A tryptophan on a helix was the most distinctive residue of this site on bacterial phosphinothricin N-acetyltransferase. With a nearby phenylalanine and leucine, it formed a hydrophobic patch bordered by polar side chains. All structures here, and all verdicts on whether binding rose, fell or held, were computed rather than measured.

Target sequence: MNIRPFAENDFLAVQNIYQQGIDTGNATFQTKAKSWQQWNSSMLNCCRLIAVEDEKVLGWAGLSAVSSREVYSGVAEVSVYVANQAQGKGLGHALLCALIKESEKNGIWMLQASIFPENISSITLHTRNGFRQVGNREKLGQLHGVWRNVTLMERRSAVVGL

Starting minibinder, 92 residues: DRELEQLRNEAMDAWYELASQVKSERLANALFAIMRAALERGSEGLFDRLERLLRKRIAEANPEDFDEDEALRELRRAYRRYRRALRRARRR

A model of the two together, with the target as the first chain:
């Protein structure tokens, strides 16, 4: 298992894995994986990571801006997705650990994650990687006509923005 | 350069729509090398080869409710728009 930077030819795999997460109903408000233009424009140019095993892409991670305001330029939201057939192998942990390191290299001082409370594995993953729960955002949006709560988690870097 | 980036993303969107219909990820990645070369170096002949290979692989996959003729036309239009803009930007 190896973590490496994203390359354009990875996007089909990224999109497929994204759709697998969407299909769980507990990963995102998205109902369809983003197109290349949507994904490429929404994700920071840095910190795009791929988990690979035996030349097969099994997971991805990336960052998106939380605000266009310059004062929040070092705050980013985390996305981590692991293919269904690769669940339970520690790839999410490896991706998030690598993402944290890469984020600090790129001047990011705060990572945020918005997680459905029903997604226990994601909450556990983030907690074990130093995220704290900030709060529960009550009925923040709808997914397939159902209002969903969102758990907001964050991790403040101890080395960037001191 | 914002126009160039947008036109390239449009070409890539059109590419991924076709590539998603190819049966294997490995084959789609091999074809991507040709797509990249066409975008960077420019050649109607190279693009014609890419189009023939895409058409063959999509026919093998036989996807339902996919209009490969229209998707290929959109890819060629996006490719040509990007190439024209790139030539303008390089000609100073």
């Amino acid at each position: 298992m190896n973590i490496r930077p994203f390359a354009e030819n990875d996007f089909l795999a990224v999109q497929n894995i994204y759709q697998q997460g969407i299909d769980t109903g507990n990963a995102t408000f998205q109902t369809k994986a983003k197109s290349w233009q949507q994904w490429n424009s929404s994700m920071l140019n840095c910190c795009r990571l791929i988990a690979v095993e035996d030349e097969k892409v099994l997971g991805w991670a990336g960052l998106s801006a939380v605000s266009s305001r310059e004062v929040y330029s070092g705050v980013a939201e985390v996305s981590v997705y692991v293919a269904n057939q690769a669940q339970g192998k520690g790839l999410g942990h490896a991706l998030l650990c690598a993402l944290i390191k890469e984020s600090e290299k790129n001047g990011i001082w705060m990572l945020q994650a918005s997680i459905f409370p029903e997604n226990i594995s994601s909450i556990t993953l983030h907690t074990r990687n130093g995220f704290r729960q900030v709060g529960n955002r009550e009925k923040l949006g709808q997914l397939h006509g159902v209002w969903r709560n969102v758990t907001l988690m964050e991790r403040r870097s101890a080395v960037v923005g001191l | 350069d914002r126009e160039l980036e947008q036109l390239r993303n449009e070409a890539m969107d059109a590419w991924y729509e076709l590539a998603s219909q190819v049966k294997s990820e490995r084959l789609a990645n091999a074809l991507f090398a040709i797509m990249r070369a066409a975008l960077e170096r420019g050649s109607e002949g190279l693009f014609d080869r890419l189009e023939r290979l895409l058409r063959k692989r999509i026919a093998e996959a036989n996807p339902e409710d996919f209009d490969e003729d229209e998707a290929l036309r959109e890819l060629r239009r996006a490719y040509r728009r990007y190439r024209r803009a790139l030539r303008r930007a390089r000609r100073r």

Initially, the binder's first helix set Asn9, Met12, Asp13 and Tyr16 around target Trp36, while binder Arg8 formed a salt bridge with target Glu8. From the second helix, Phe32 rested against target Glu8 and Asn9.

## Candidate 1: N9D and Y16F

With N9D and Y16F in the first helix, predicted binding was stronger. Binder Asp9 kept the asparagine's hydrogen bonds to target Trp36 and Asn40. Phe16 gave up the tyrosine's hydrogen bond to the backbone of target Glu8 but still lay against target Phe11, Leu12 and Trp36. That patch may suit a ring without a hydroxyl, though either substitution could have supplied the gain. Both were carried forward.

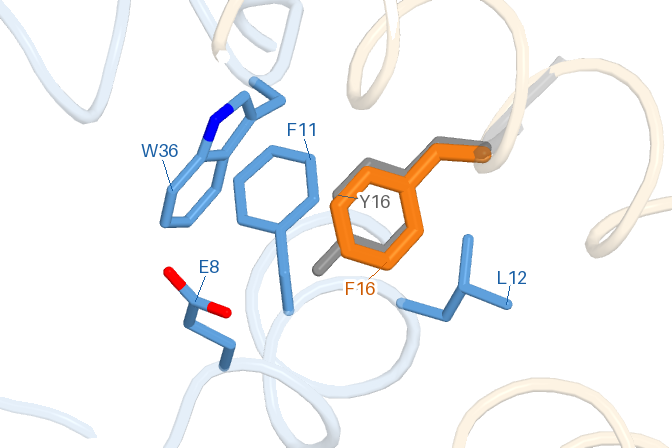
Y16F, with the old side chain in gray, the new in orange, and target Glu8, Phe11, Leu12 and Trp36 in blue. The close-ups each come from a single predicted structure, whose polar contacts are dashed; the text goes by what most predictions agree on, which may be fewer bonds.

## Candidate 2: N29K and F32H

The second-helix substitutions N29K and F32H were predicted to improve binding. His32 preserved the ring's packing against target Glu8 and Asn9 and added a hydrogen bond to Glu8. Lys29 leaned on target Asn9, which the asparagine had only grazed, although it approached the like charge of target Arg4. The new contacts plausibly outweighed that repulsion, and this became the running best.

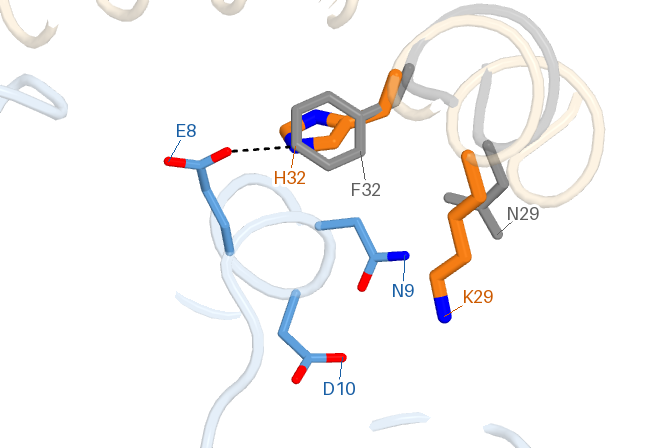
F32H and N29K beside target Glu8, Asn9 and Asp10.

## Candidate 3: D13F and K29H

Combining D13F with K29H was computed to be strongly unfavorable, and no reliable complex emerged. Binder Asp13 had hydrogen-bonded to the backbone of target Trp36 and Gln37, which a phenyl ring cannot do. That loss was a likely cause, though replacing binder Lys29 beside target Asn9 may have contributed.

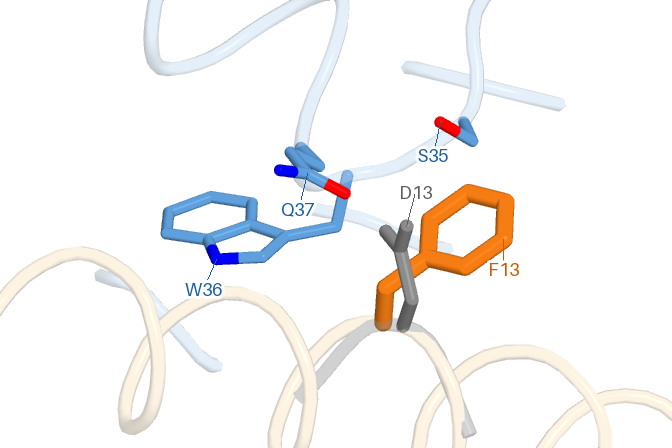
D13F, laid onto the earlier design's pose, with target Ser35, Trp36 and Gln37.

## Candidate 4: Q6H and D9W

Predicted binding was far weaker after Q6H and D9W, and the binder could not be placed with confidence. Its Gln6 had only brushed target Gln37, whereas Asp9 had hydrogen-bonded to target Trp36 and Asn40. A bulky indole probably fitted that polar spot poorly.

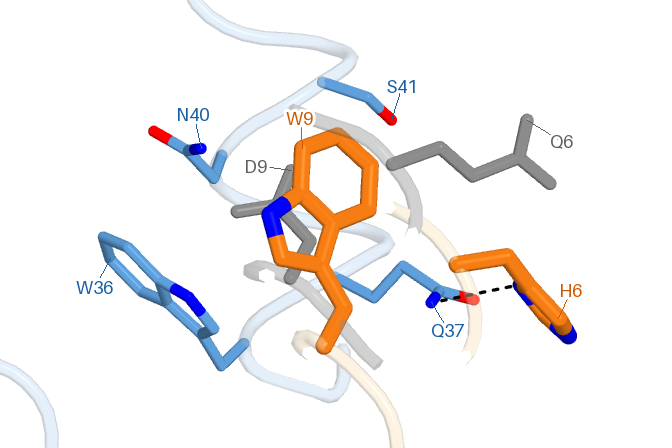
D9W and Q6H near target Trp36, Gln37, Asn40 and Ser41.

## Candidate 5: W15F and E70A

W15F in the first helix and E70A in the fourth were together computed to be favorable. Neither position touched the target steadily, before or after. Elsewhere, binder Asp13 gained a hydrogen bond to target Ser35, while Asp9 stopped packing against target Trp36 and Gln37 but kept its hydrogen bonds. The helix may have settled differently, but the contacts offered no clear explanation. Both substitutions joined the running best.

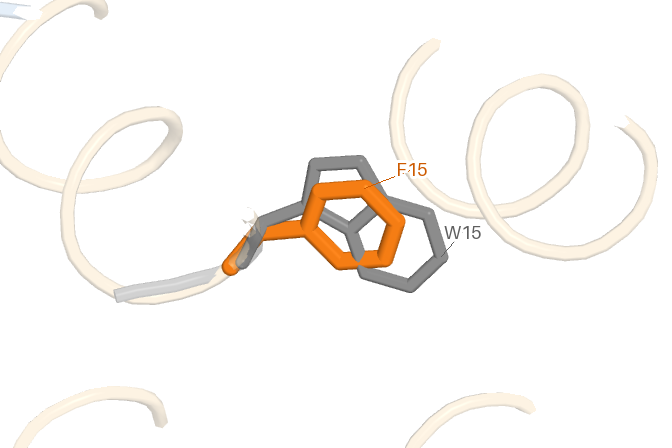
W15F, with no target residue near enough to be drawn.

## Candidate 6: D9L and M12I

D9L with M12I was predicted to impair binding severely, leaving no trustworthy pose. Leucine could not reproduce binder Asp9's hydrogen bonds to target Trp36 and Asn40. Branched isoleucine may also have fitted poorly where the flexible Met12 had lain across target Glu8 and Trp36.

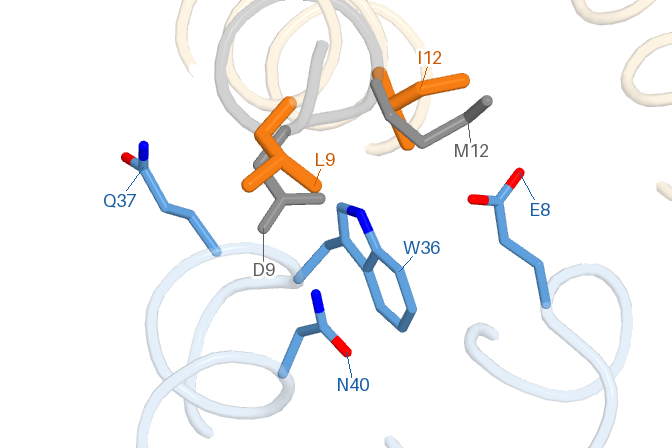
M12I and D9L with target Glu8, Trp36, Gln37 and Asn40.

## Candidate 7: F16D and R36M

The candidate carrying F16D and R36M had much weaker predicted binding, and its placement was uncertain. A carboxylate replaced the binder ring that had covered the hydrophobic patch, and methionine removed the salt bridge from second-helix Arg36 to target Glu8. Either loss might have sufficed.

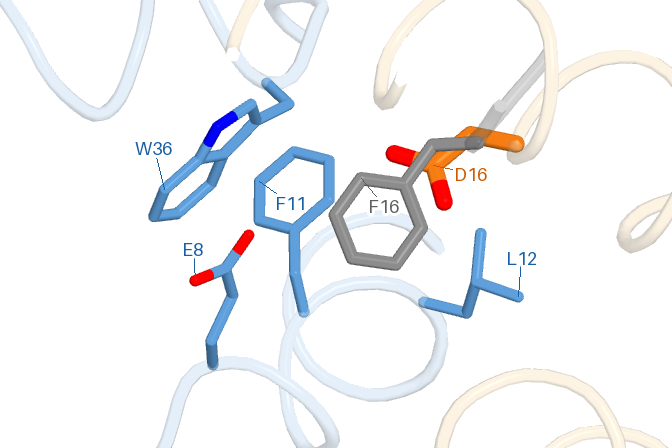
F16D facing target Glu8, Phe11, Leu12 and Trp36.

## Candidate 8: D13L and H32Q

D13L and H32Q were computed to be highly unfavorable, with no dependable bound structure. Leucine resembles aspartate in shape but could not supply binder Asp13's hydrogen bonds to target Ser35 and the adjoining backbone. Glutamine can hydrogen-bond, but it lacked the ring that His32 had laid against target Glu8 and Asn9. Both changes may have mattered.

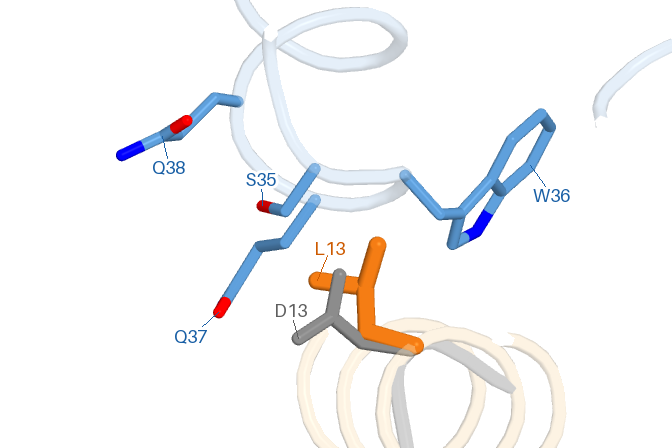
D13L, superposed on the earlier design's pose, beside target Ser35, Trp36, Gln37 and Gln38.

## Candidate 9: F16Y and K29Q

Restoring tyrosine through F16Y, alongside K29Q, made predicted binding far weaker. Binder Tyr16 regained its hydrogen bond to the backbone of target Glu8, and Gln29 hydrogen-bonded to the side chain and backbone of target Asn9, while Asp13 lost its bond to target Ser35. New hydrogen bonds need not repay the cost of stripping water from polar groups, but the contacts did not account for so large a drop.

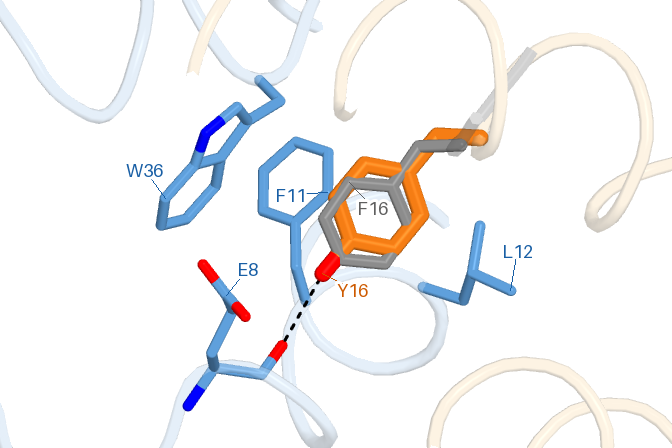
F16Y against target Glu8, Phe11, Leu12 and Trp36.

## Candidate 10: A19M and S20V

Further along the first helix, A19M and S20V were predicted to impair binding greatly. Both positions merely skimmed target Leu12, even with larger hydrophobic side chains. Binder Asp9 regained packing against target Trp36 and Gln37, and Asp13 lost its bond to target Ser35. These small shifts left the size of the penalty unexplained.

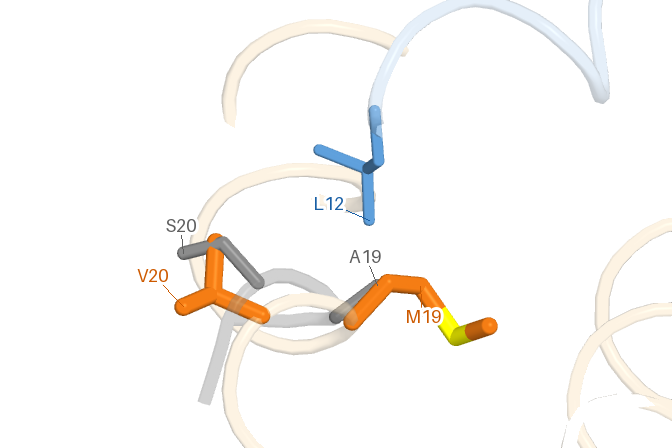
S20V and A19M near target Leu12.

## Candidate 11: F16Y and K29S

Pairing F16Y with K29S was computed to be very unfavorable. Binder Tyr16 again bonded to the backbone of target Glu8, while the short Ser29 scarcely reached target Asn9, where lysine had packed. Asp13 kept its bond to target Ser35 this time, so a large drop did not require losing it.

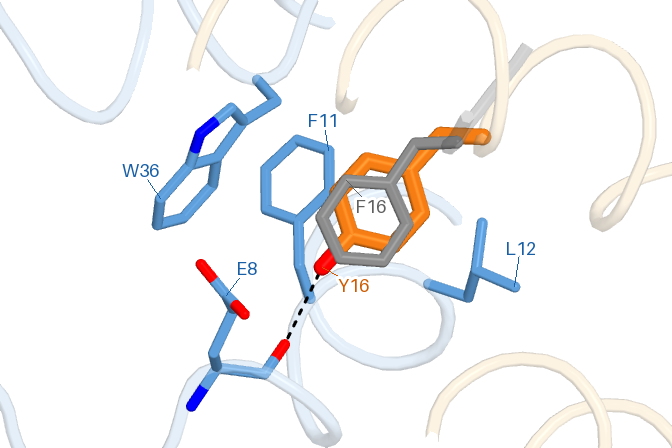
F16Y amid target Glu8, Phe11, Leu12 and Trp36.

## Candidate 12: R8N and F16Y

With R8N and F16Y, predicted binding was much weaker. Neutral, shorter Asn8 hardly reached target Glu8, and the arginine's salt bridge disappeared. Tyr16's hydrogen bond to that residue's backbone apparently did not compensate. Binder Asp13 also lost its bond to target Ser35, and Lys29 sat close to positively charged target Arg4.

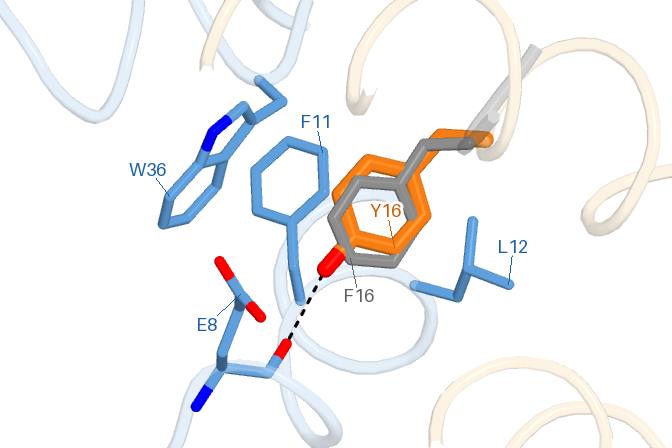
F16Y alongside target Glu8, Phe11, Leu12 and Trp36.

## Candidate 13: D9R and F16M

D9R and F16M were predicted to impair binding sharply, and the pose shifted. Binder Arg9 paired with target Glu8 in place of the aspartate's bonds to target Trp36 and Asn40, while Met16 missed target Leu12. Binder Arg8 lost its salt bridge and Met12 its packing. New contacts from binder Asp13, Glu17 and Ser20 seemed a poor exchange for the original arrangement.

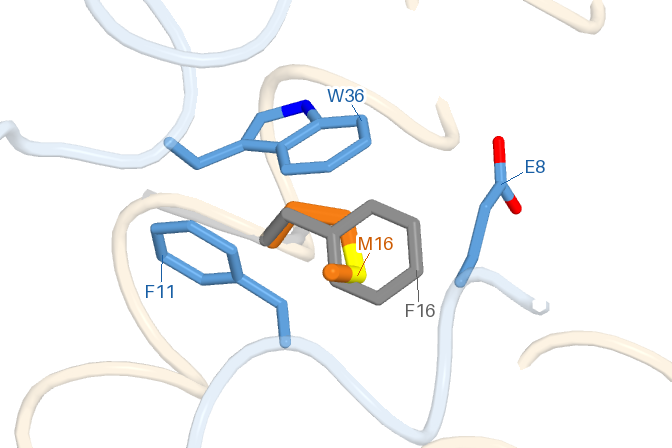
F16M, with the old binder laid onto the new pose, near target Glu8, Phe11 and Trp36.

## Candidate 14: D9V and F16H

For D9V plus F16H, the computed effect was strongly unfavorable, and no convincing complex was found. Valine had no polar group to offer target Trp36 and Asn40. Histidine kept a ring at binder position 16, but a smaller, more polar one that probably suited the hydrophobic patch less well.

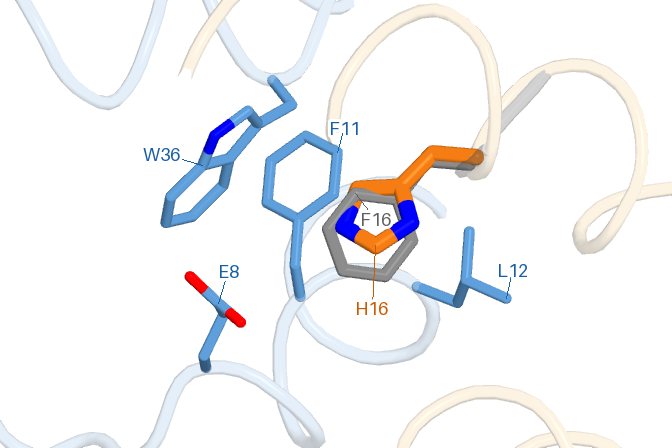
F16H, placed on the earlier design's pose, with target Glu8, Phe11, Leu12 and Trp36.

## Candidate 15: D13E and E17A

D13E and E17A left predicted binding essentially unchanged. Binder Glu13 retained the hydrogen bonds to target Ser35 and the backbone of Trp36 and Gln37, though it no longer packed against Trp36. Ala17 gave up only a glancing contact with target Ser35. The carboxylate at position 13 thus appeared more important than side-chain length. The running best was kept.

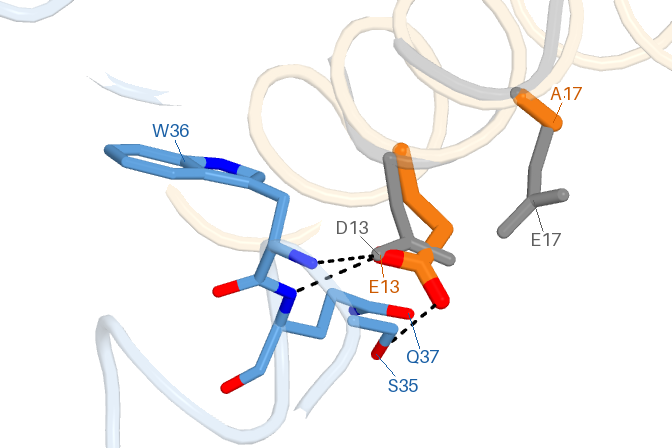
D13E and E17A beside target Ser35, Trp36 and Gln37.

## Candidate 16: F16Y and H32F

Reverting to starting residues with F16Y and H32F gave weaker predicted binding. Binder Phe32 still rested on target Glu8 and Asn9 but lacked histidine's hydrogen bond to Glu8. Tyr16 recovered its backbone bond, while Met12 lost its packing against target Glu8. The result agreed with the earlier gains without isolating either position.

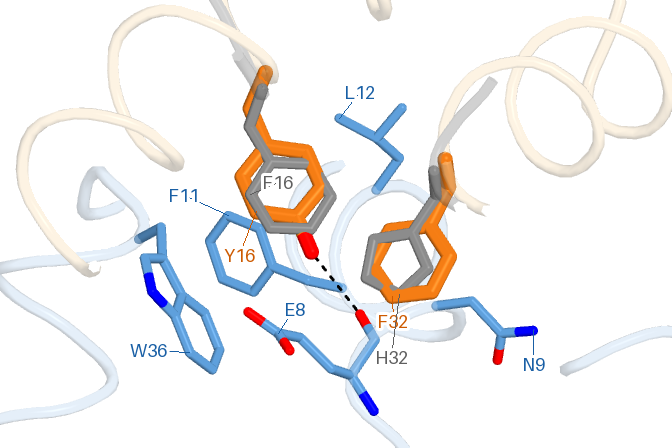
F16Y and H32F with target Glu8, Asn9, Phe11, Leu12 and Trp36.

## The resulting design

Candidate 5 was the best overall. It carried N9D, W15F, Y16F, N29K, F32H and E70A, and had a confidently modelled interface and far stronger predicted binding than the start.

Final sequence: DRELEQLRDEAMDAFFELASQVKSERLAKALHAIMRAALERGSEGLFDRLERLLRKRIAEANPEDFDEDAALRELRRAYRRYRRALRRARRR

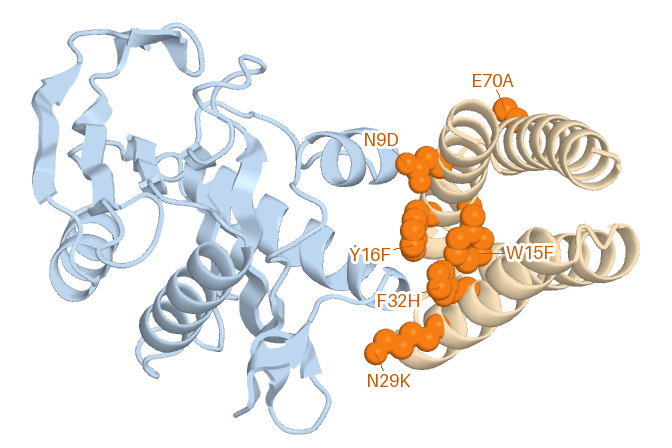
The whole final complex, with the target in pale blue, the binder in pale orange and side chains differing from the start as orange spheres.

## What the target wanted

The predictions favored a helix with hydrophobic side chains over the target's Trp36 patch and carboxylates along its polar edge. Binder Met12 and Phe16 supplied the packing, Asp9 hydrogen-bonded to target Trp36 and Asn40, and aspartate or glutamate at position 13 engaged target Ser35 and the adjoining backbone. Around target Glu8, the favored binder offered positive charge from Arg8 and Arg36 and a hydrogen-bonding ring from His32, with Lys29 against target Asn9.

The predictions disfavored candidates with hydrophobic residues at binder positions 9 or 13, arginine at 9, larger side chains at 19 and 20, or a lost salt bridge to target Glu8. Every candidate that replaced Phe16 fared worse, even when tyrosine added a hydrogen bond. Because substitutions always came in pairs, these preferences for individual positions remained inferences.